The target was the ribosome maturation factor RimM from a Chloroflexota bacterium, possibly just one domain of it. The site spanned strands, short helices and loops, mixing nonpolar residues such as Ile7 and Leu101 with charged ones such as Arg9, Asp31 and Arg98.

The target sequence was: MAALISIGRILRPHGVRGELVVDAAPGAVDDLAGLDTVYVGEPPAPCALAEVRWHRGRLLMRLVGCDDRDAAEAYRGRLVQIEAPSDAPLPPGVYYQRQILGLTVVTDAGETLGRIAAILETGANDVYVVQGEGGEVLIPAAPGVVQAVDLESGRMWVHLLEGLR

The starting binder, a 74-residue helical miniprotein and the first parent sequence, was: QELSVEEYYIEIEKQIKIFYEEFSKRFDKEILEKIIEKIQEELKKAKEEGNLKKLKQIFNELLKFYLKLWRPVR

Backbone model:
């Protein structure tokens, strides 16, 4: 059974086409727009997600089959949850941030640099912040630097170019 | 109606438990526990004050962080 994460509560209908105002985090729209299903109510029941958009500081959500204001009124006050994402396959060399955080970073010479404590998003190559006994090391997430990721052993193998320390 | 003070408290505690379970095997436990303790201090203060705005802020910040964890990295 997958864990459910609460995103907010349905406050009221919006308009006449069945949209629902949800009290949810600003900026969540992009992360939610890719979902097929939300879970509504207590106990949670799966509902197909038709649309999600941002409007005046609130999340607007339309559920499949909820097509007018009368239908939308039935949802007032109900909790909205999403399924915690699963480990769906990603292309080779691509990982979720949660899989990268906490990995032990080891050089090709066998030196342990520490654990990845943060990922800095730069628009180009991201940067892994590695915290270890010898302090902080910044590792570019680039193919020539990151040699391998072994999720089972919890290790990331890196090639450190001269001057990257 | 928005989430109540008590409902935010419950949901934030659930988020914290999920966060701890995800990272406790991979992060230094002392560091992780200090981060969680700081969040819990803010949470308890906001609950005692009935500060719905602060509770909503904490909830939203944790939710955004949680969702970010499933963003791909190359």
């Amino acid at each position: 059974m997958a864990a459910l994460i609460s995103i907010g509560r349905i406050l009221r209908p919006h308009g006449v086409r069945g949209e629902l105002v949800v009290d949810a985090a600003p900026g969540a729209v992009d992360d939610l727009a890719g979902l097929d299903t939300v879970y509504v109510g207590e106990p949670p029941a799966p509902c197909a997600l038709a649309e999600v958009r941002w409007h005046r500081g609130r999340l607007l959500m339309r559920l499949v089959g909820c097509d007018d204001r009368d239908a939308a009124e039935a949802y007032r006050g109900r909790l909205v949850q999403i399924e915690a994402p699963s480990d769906a396959p990603l292309p080779p060399g691509v990982y979720y941030q949660r899989q990268i955080l906490g990995l032990t970073v080891v050089t090709d010479a066998g030196e342990t640099l520490g654990r990845i404590a943060a990922i800095l998003e730069t628009g180009a190559n991201d940067v892994y912040v590695v915290q270890g006994e010898g302090g902080e090391v910044l590792i570019p997430a680039a193919p020539g630097v990151v040699q391998a990721v072994d999720l089972e052993s919890g290790r990331m193998w890196v090639h450190l170019l001269e001057g990257l320390r | 109606q928005e989430l109540s003070v008590e409902e935010y408290y419950i949901e934030i505690e659930k988020q914290i438990k999920i966060f701890y379970e995800e990272f406790s095997k991979r992060f230094d436990k002392e560091i992780l526990e200090k981060i969680i303790e700081k969040i819990q201090e803010e949470l308890k203060k906001a609950k005692e004050e009935g500060n719905l705005k602060k509770l909503k802020q904490i909830f939203n910040e944790l939710l955004k962080f949680y969702l970010k964890l499933w963003r791909p990295v190359r």

All structures and binding effects here were predicted by computer, not measured in a laboratory.

The first round combined E7H, E22K, L63D and L67P. The binder's glutamates had formed salt bridges with the target's Arg9 and Arg98, and its leucines had touched Ile7 and Asp31. Predicted binding was reduced, and no reliable pose emerged. Lost charge pairs or a helix-breaking proline could have been responsible.

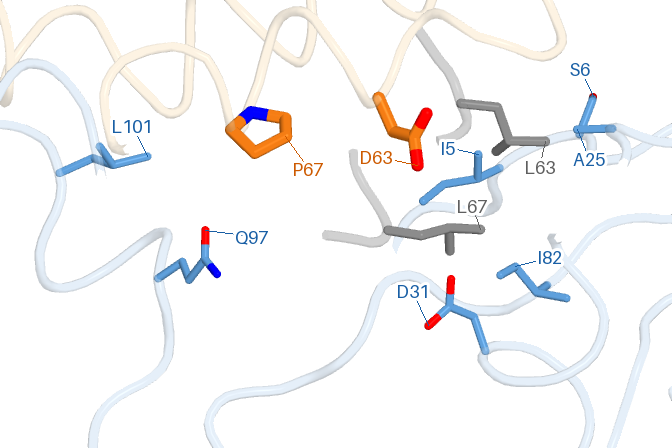
L63D and L67P, overlaid on the earlier pose near target Ile5, Ser6 and Asp31, with old side chains gray, new ones orange and target residues blue. These views use one predicted model apiece and draw its polar contacts as dashes; the description keeps to bonds found in a majority of the models.

Round two tried W70M and V73F. The tryptophan had rested against the target's Pro85, Tyr96 and Arg98, and the valine against Gln97 and Tyr128. This variant was expected to be a weaker binder. Its placement was uncertain, though phenylalanine may have been too bulky for the valine's space.

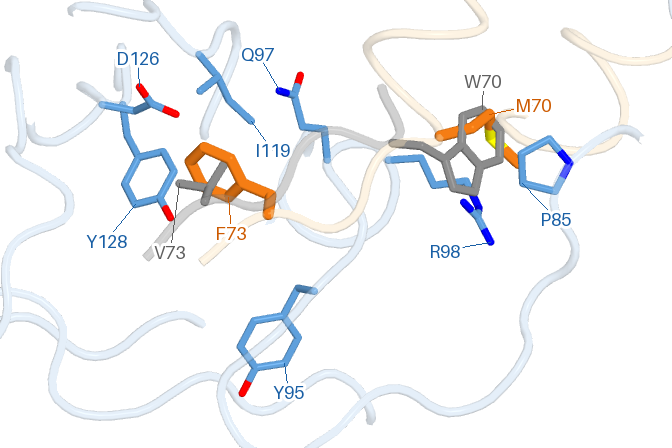
V73F and W70M near target Pro85, Gln97 and Tyr128.

Next came E11D, L67N and L69R, at residues that had contacted the target's Ser6, Asp31 and Arg98, respectively. The set was predicted to be deleterious. No trustworthy complex was found, but an arginine beside Arg98 could plausibly have been repelled.

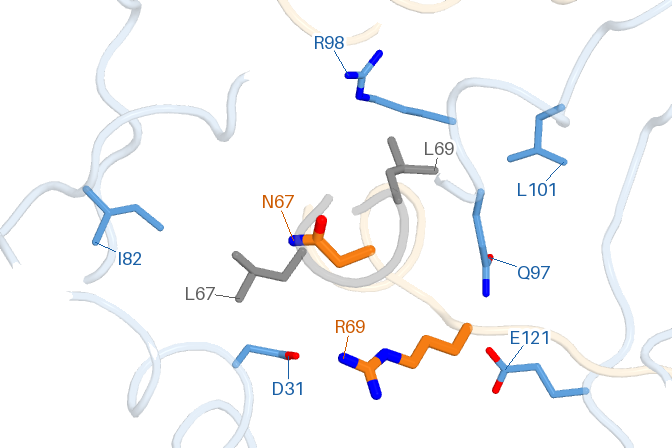
L69R and L67N, overlaid on the earlier pose near target Asp31 and Arg98.

Round four made E2K, E11A and E22Y, removing glutamates that had sat near the target's Asp23, hydrogen-bonded to Ser6 and paired with Arg98. Predicted binding was reduced, with no dependable pose. The lost polar contacts may have outweighed any relief of repulsion at Asp23.

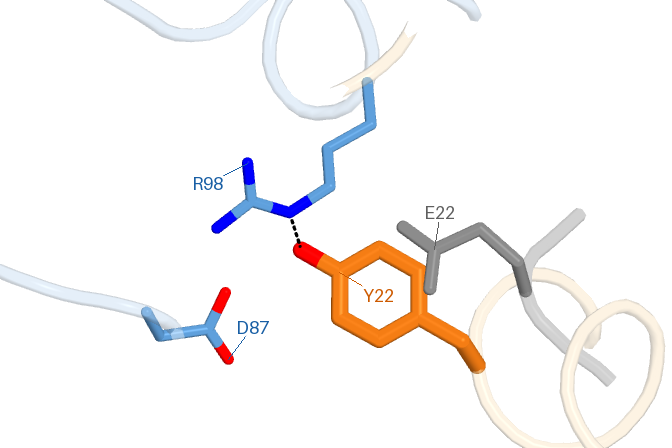
E22Y near target Asp87 and Arg98.

In round five, L3S and Y8T replaced a leucine lying against the target's Arg9 and a tyrosine grazing Asp23. The pair was predicted to be neutral. The serine hydrogen-bonded to Arg9 and the threonine made no lasting contact, suggesting that neither large side chain was essential. The parent sequence stayed.

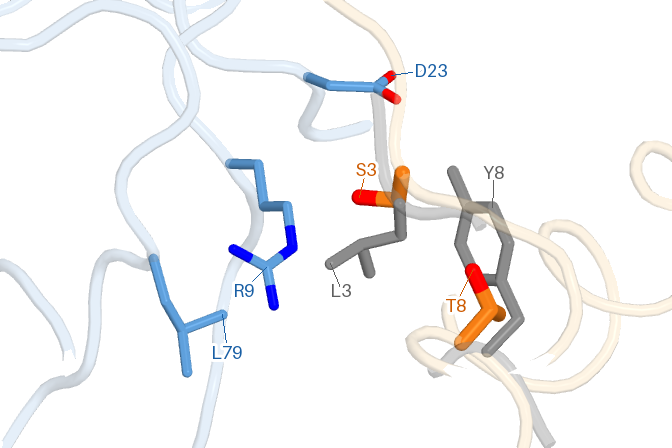
L3S and Y8T near target Arg9, Asp23 and Leu79.

Round six brought E11D, Q15E, K56R and R74Q. The binder's Glu11 had hydrogen-bonded to the target's Ser6, which Gln15 only brushed; Lys56 had paired with Asp23, and Arg74 had skimmed Val94 and its surroundings. Predicted binding was improved, and this became the parent sequence.

The pose shifted. The binder's Asp11 paired with the target's Arg9, Glu15 took over Ser6, Arg56 kept Asp23, and Gln74 hydrogen-bonded through its backbone to Asp126. Anchoring the tail may have helped, although no mutation was tested alone.

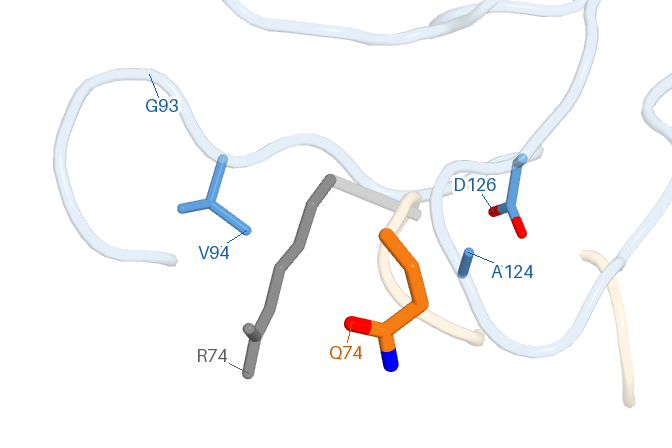
R74Q near target Gly93, Val94 and Asp126.

Round seven tested D11N, E15R and F65L. The acids had engaged the target's Arg9 and Ser6, while the phenylalanine had barely reached Leu101. The variant was expected to be a much weaker binder. It could not be placed reliably; removing acids and adding a positive charge near Arg9 was a possible cause.

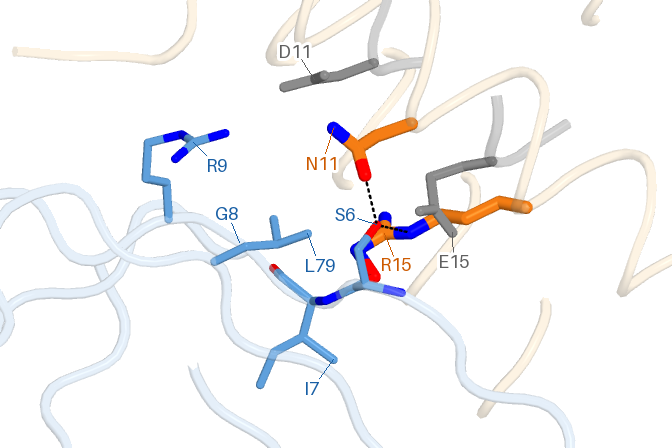
E15R and D11N near target Ser6 and Arg9.

L69E and R71Y followed. The leucine had lain against the target's Arg98, the arginine had paired with Glu121, and both had made backbone hydrogen bonds, to Arg98 and Gln97 respectively. Predicted binding was sharply reduced. The pose was unresolved, but tyrosine could not have supplied the arginine's salt bridge.

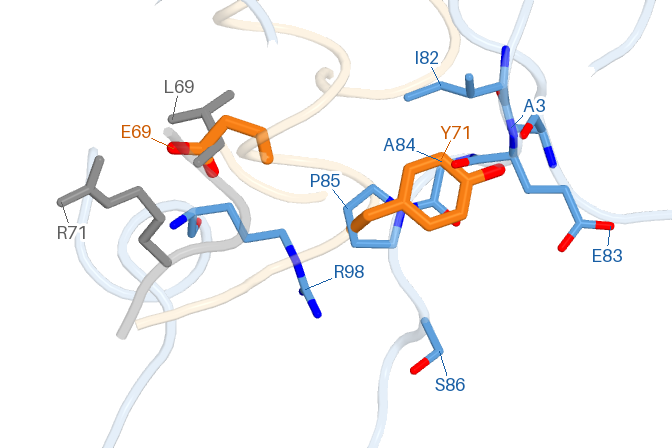
R71Y and L69E, overlaid on the earlier pose near target Pro85 and Arg98.

Round nine combined L69Q, W70N and V73L. These residues had touched, in turn, the target's Arg98, its Ala84 and Pro85, and a patch including Ile100 and Tyr128. The combination was predicted to be deleterious. No convincing arrangement appeared, perhaps because so much nonpolar packing was disturbed at once.

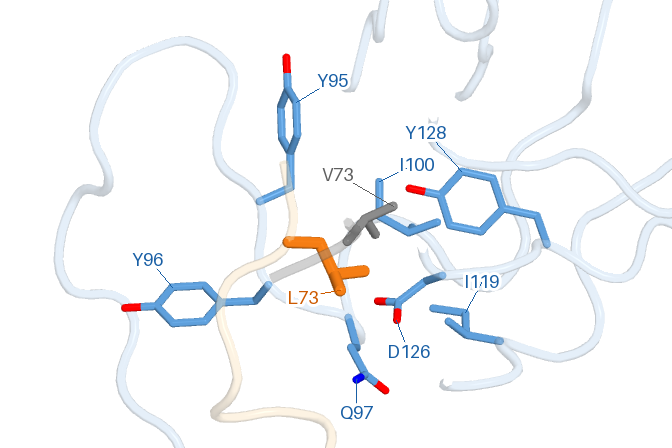
V73L near target Gln97, Ile100 and Tyr128.

Round ten paired K34H, at a lysine with no lasting target contact, with W70M, at the tryptophan on the target's Ala84 and Pro85. Predicted binding was reduced, again without a credible pose. Methionine had now appeared in two weaker variants, hinting that it suited this surface poorly.

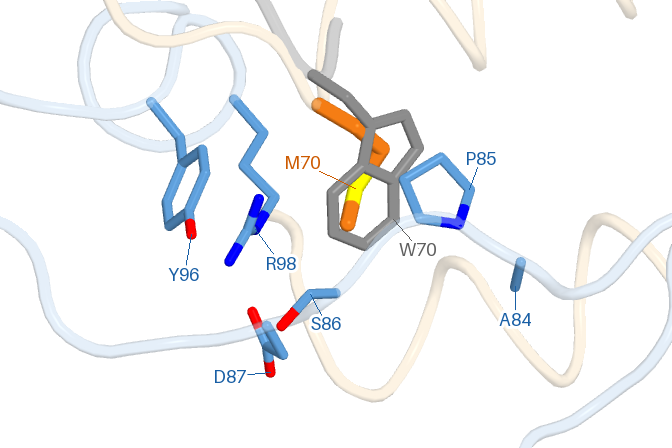
W70M near target Ala84, Pro85 and Arg98.

Round eleven introduced D28N, K64N and W70Q. The aspartate had paired with the target's Arg115, the lysine had touched Gly27 and Ala28, and the tryptophan had covered Ala84 and Pro85. Predicted binding was essentially unchanged, so the parent sequence was kept. Both asparagines made only glancing contact, but glutamine still lay against Pro85. An aromatic ring was apparently not indispensable there.

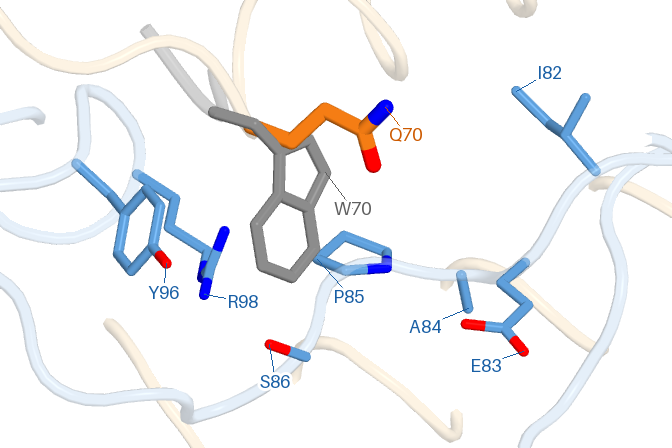
W70Q near target Ala84, Pro85 and Tyr96.

In round twelve, L63I and L69F altered leucines that had contacted the target's Ile7 and Ala28, and its Arg98, respectively. The pair was predicted to be strongly deleterious and gave no settled pose. Both replacements were nonpolar, so shape may have mattered, as might isoleucine's lower preference for helices.

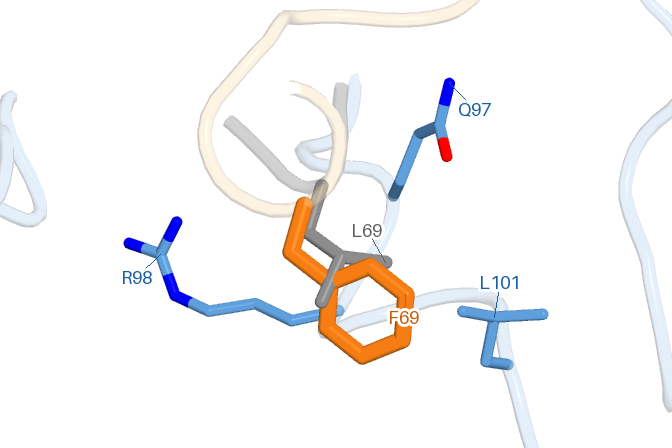
L69F near target Gln97, Arg98 and Leu101.

Round thirteen made D11E, F27M and D28N. The aspartates had paired with the target's Arg9 and Arg115, and the phenylalanine had leaned on Arg98. This variant was expected to be a stronger binder and became the parent sequence.

The restored glutamate kept the Arg9 bridge, methionine stayed on Arg98, and asparagine touched Gly102 but gave up Arg115. The binder's Phe23 and Ile31 gained contact with the target's Arg98 and Leu101, so a flexible methionine may have let its neighbors settle closer.

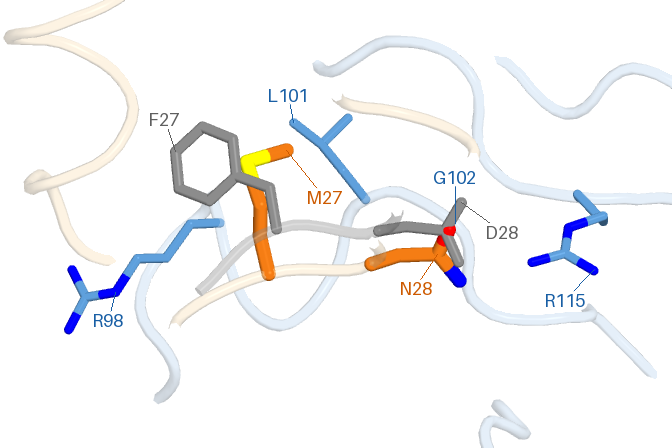
D28N and F27M near target Arg98, Leu101, Gly102 and Arg115.

Round fourteen tried R26K and K64N. The arginine had paired with the target's Asp87 while pressing close to the like-charged Arg98; the lysine had grazed Gly27 and Asp31. Predicted binding was greatly improved, and both mutations entered the parent sequence.

The new lysine kept Asp87 without crowding Arg98, the asparagine lay against Ala25, and the binder's Asn60 gained a hydrogen bond to the target's Asp23. Relief of repulsion was a plausible reason, though the two mutations were not separated.

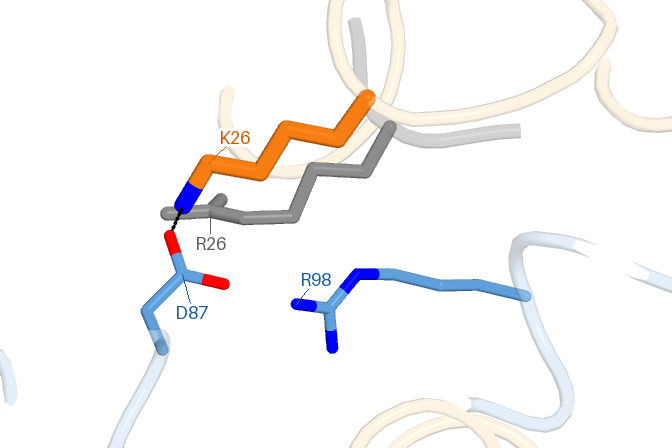
R26K near target Asp87 and Arg98.

Then came E22Q, K26Y and M27W. The glutamate had lacked a steady partner, the lysine had paired with the target's Asp87, and the methionine had touched Arg98 and Leu101. The set was predicted to be strongly deleterious. Glutamine and tyrosine barely reached the target. Tryptophan added a hydrogen bond to Arg98's backbone, but the salt bridge and neighboring contacts with Leu101 and Gly102 disappeared, probably costing more.

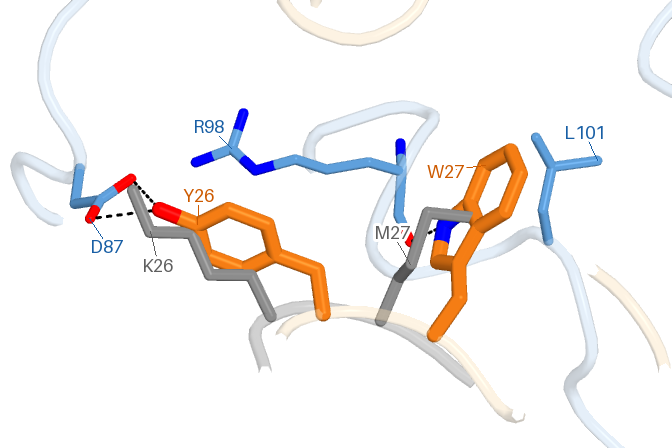
M27W and K26Y near target Asp87, Arg98 and Leu101.

Round sixteen combined I58V, L63V and Q74R. The isoleucine had made no regular target contact, the leucine had touched the target's Ser6, and the glutamine had held Asp126. Predicted binding was greatly reduced. The binder's Val58 stayed off the interface, Val63 met the target's Ile7, and Arg74 moved to Val94. Losing the Asp126 hydrogen bonds likely contributed, and valines may have weakened the helix.

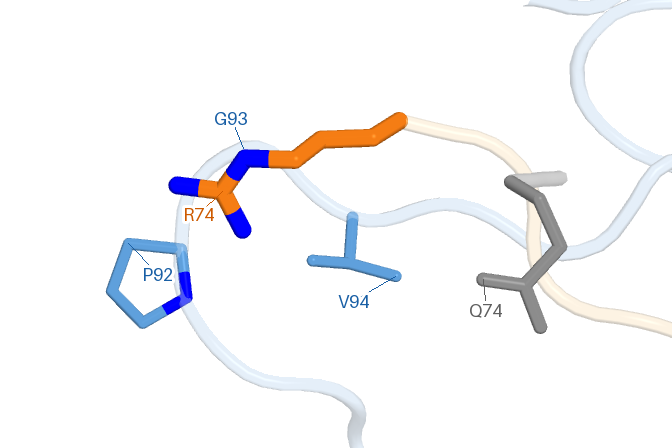
Q74R near target Pro92, Gly93 and Val94, with the old binder overlaid on the new pose.

Round seventeen tested L3Y, M27V, N64D and R71K. The first three positions had touched the target's Arg9, its Arg98 and Leu101, and its Ala25; the arginine had paired with Asp31 and Glu121 and hydrogen-bonded to Gly27's backbone. The variant was expected to be a far weaker binder. The first three kept their partners, and tyrosine added a hydrogen bond. Lysine kept Asp31 but lost Glu121 and Gly27, suggesting that arginine's broad, branched tip mattered.

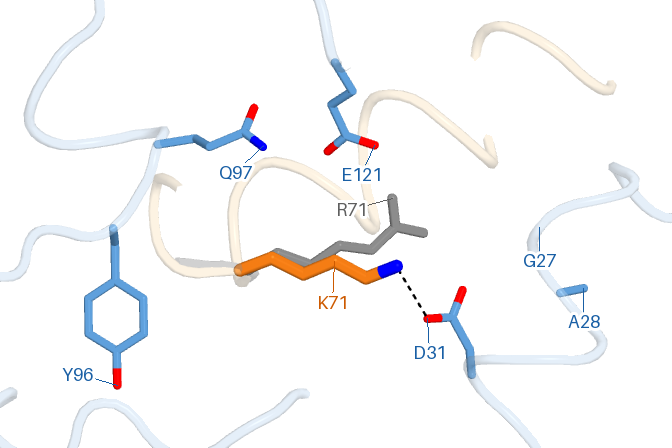
R71K near target Gly27, Asp31 and Glu121.

Round eighteen made E22I and Q74R, replacing the unpartnered glutamate and the glutamine on the target's Asp126. Predicted binding was reduced. Isoleucine only brushed Ile5, while arginine retained just part of the backbone bonding to Asp126 and no longer lay against it. Opposite charges alone apparently did not ensure a good fit.

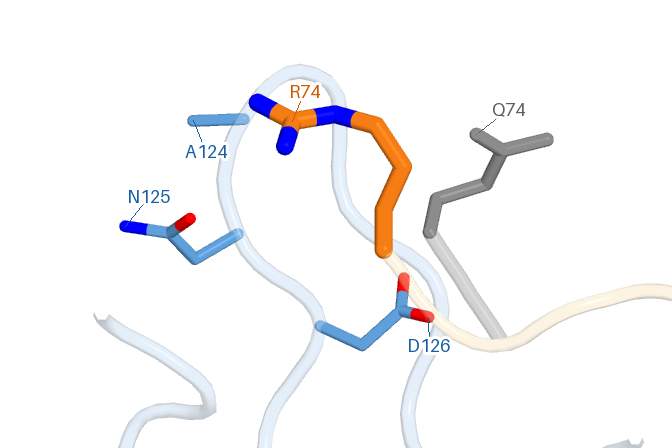
Q74R near target Ala124, Asn125 and Asp126.

The best design came from round fourteen and carried Q15E, R26K, F27M, D28N, K56R, K64N and R74Q. It had a confidently modelled interface and was expected to be a much stronger binder than the start.

Its sequence was: QELSVEEYYIEIEKEIKIFYEEFSKKMNKEILEKIIEKIQEELKKAKEEGNLKKLRQIFNELLNFYLKLWRPVQ

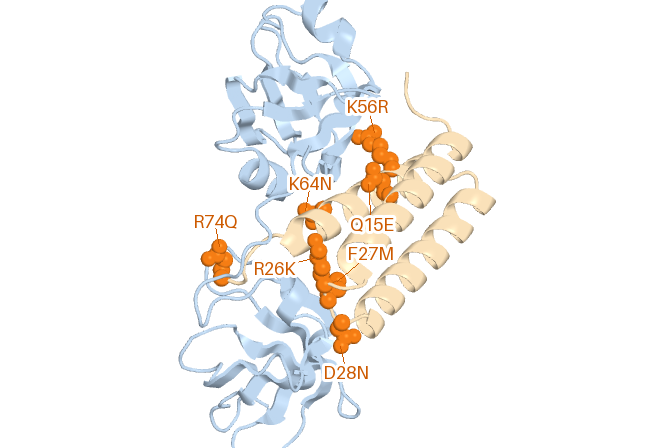
The final complex, with the target pale blue, the binder pale orange and side chains that differ from the start as orange spheres.

The predictions favored a binder anchored by its last helix and tail, though mutations always came in groups, so each preference remained an inference. Leucines at binder positions 63, 67 and 69 covered the target's Ser6, Ile5 and Ile7, and Arg98. Trp70 lay on the target's Pro85, where glutamine also seemed tolerable. Arg71 bridged the target's Asp31 and Glu121, compact Val73 fitted against Ile100 and Tyr128, and Gln74 held Asp126 through its backbone.

Around that core, the models favored acids at binder positions 11 and 15 for the target's Arg9 and Ser6, lysine at 26 for Asp87, methionine at 27 for Arg98 and Leu101, a small asparagine at 64 for Ala25, and arginine at 56 for Asp23. They argued against replacing those leucines, even with other nonpolar residues, enlarging Val73, shortening Arg71, returning arginine to position 74, or crowding the target's Arg98 with positive charge.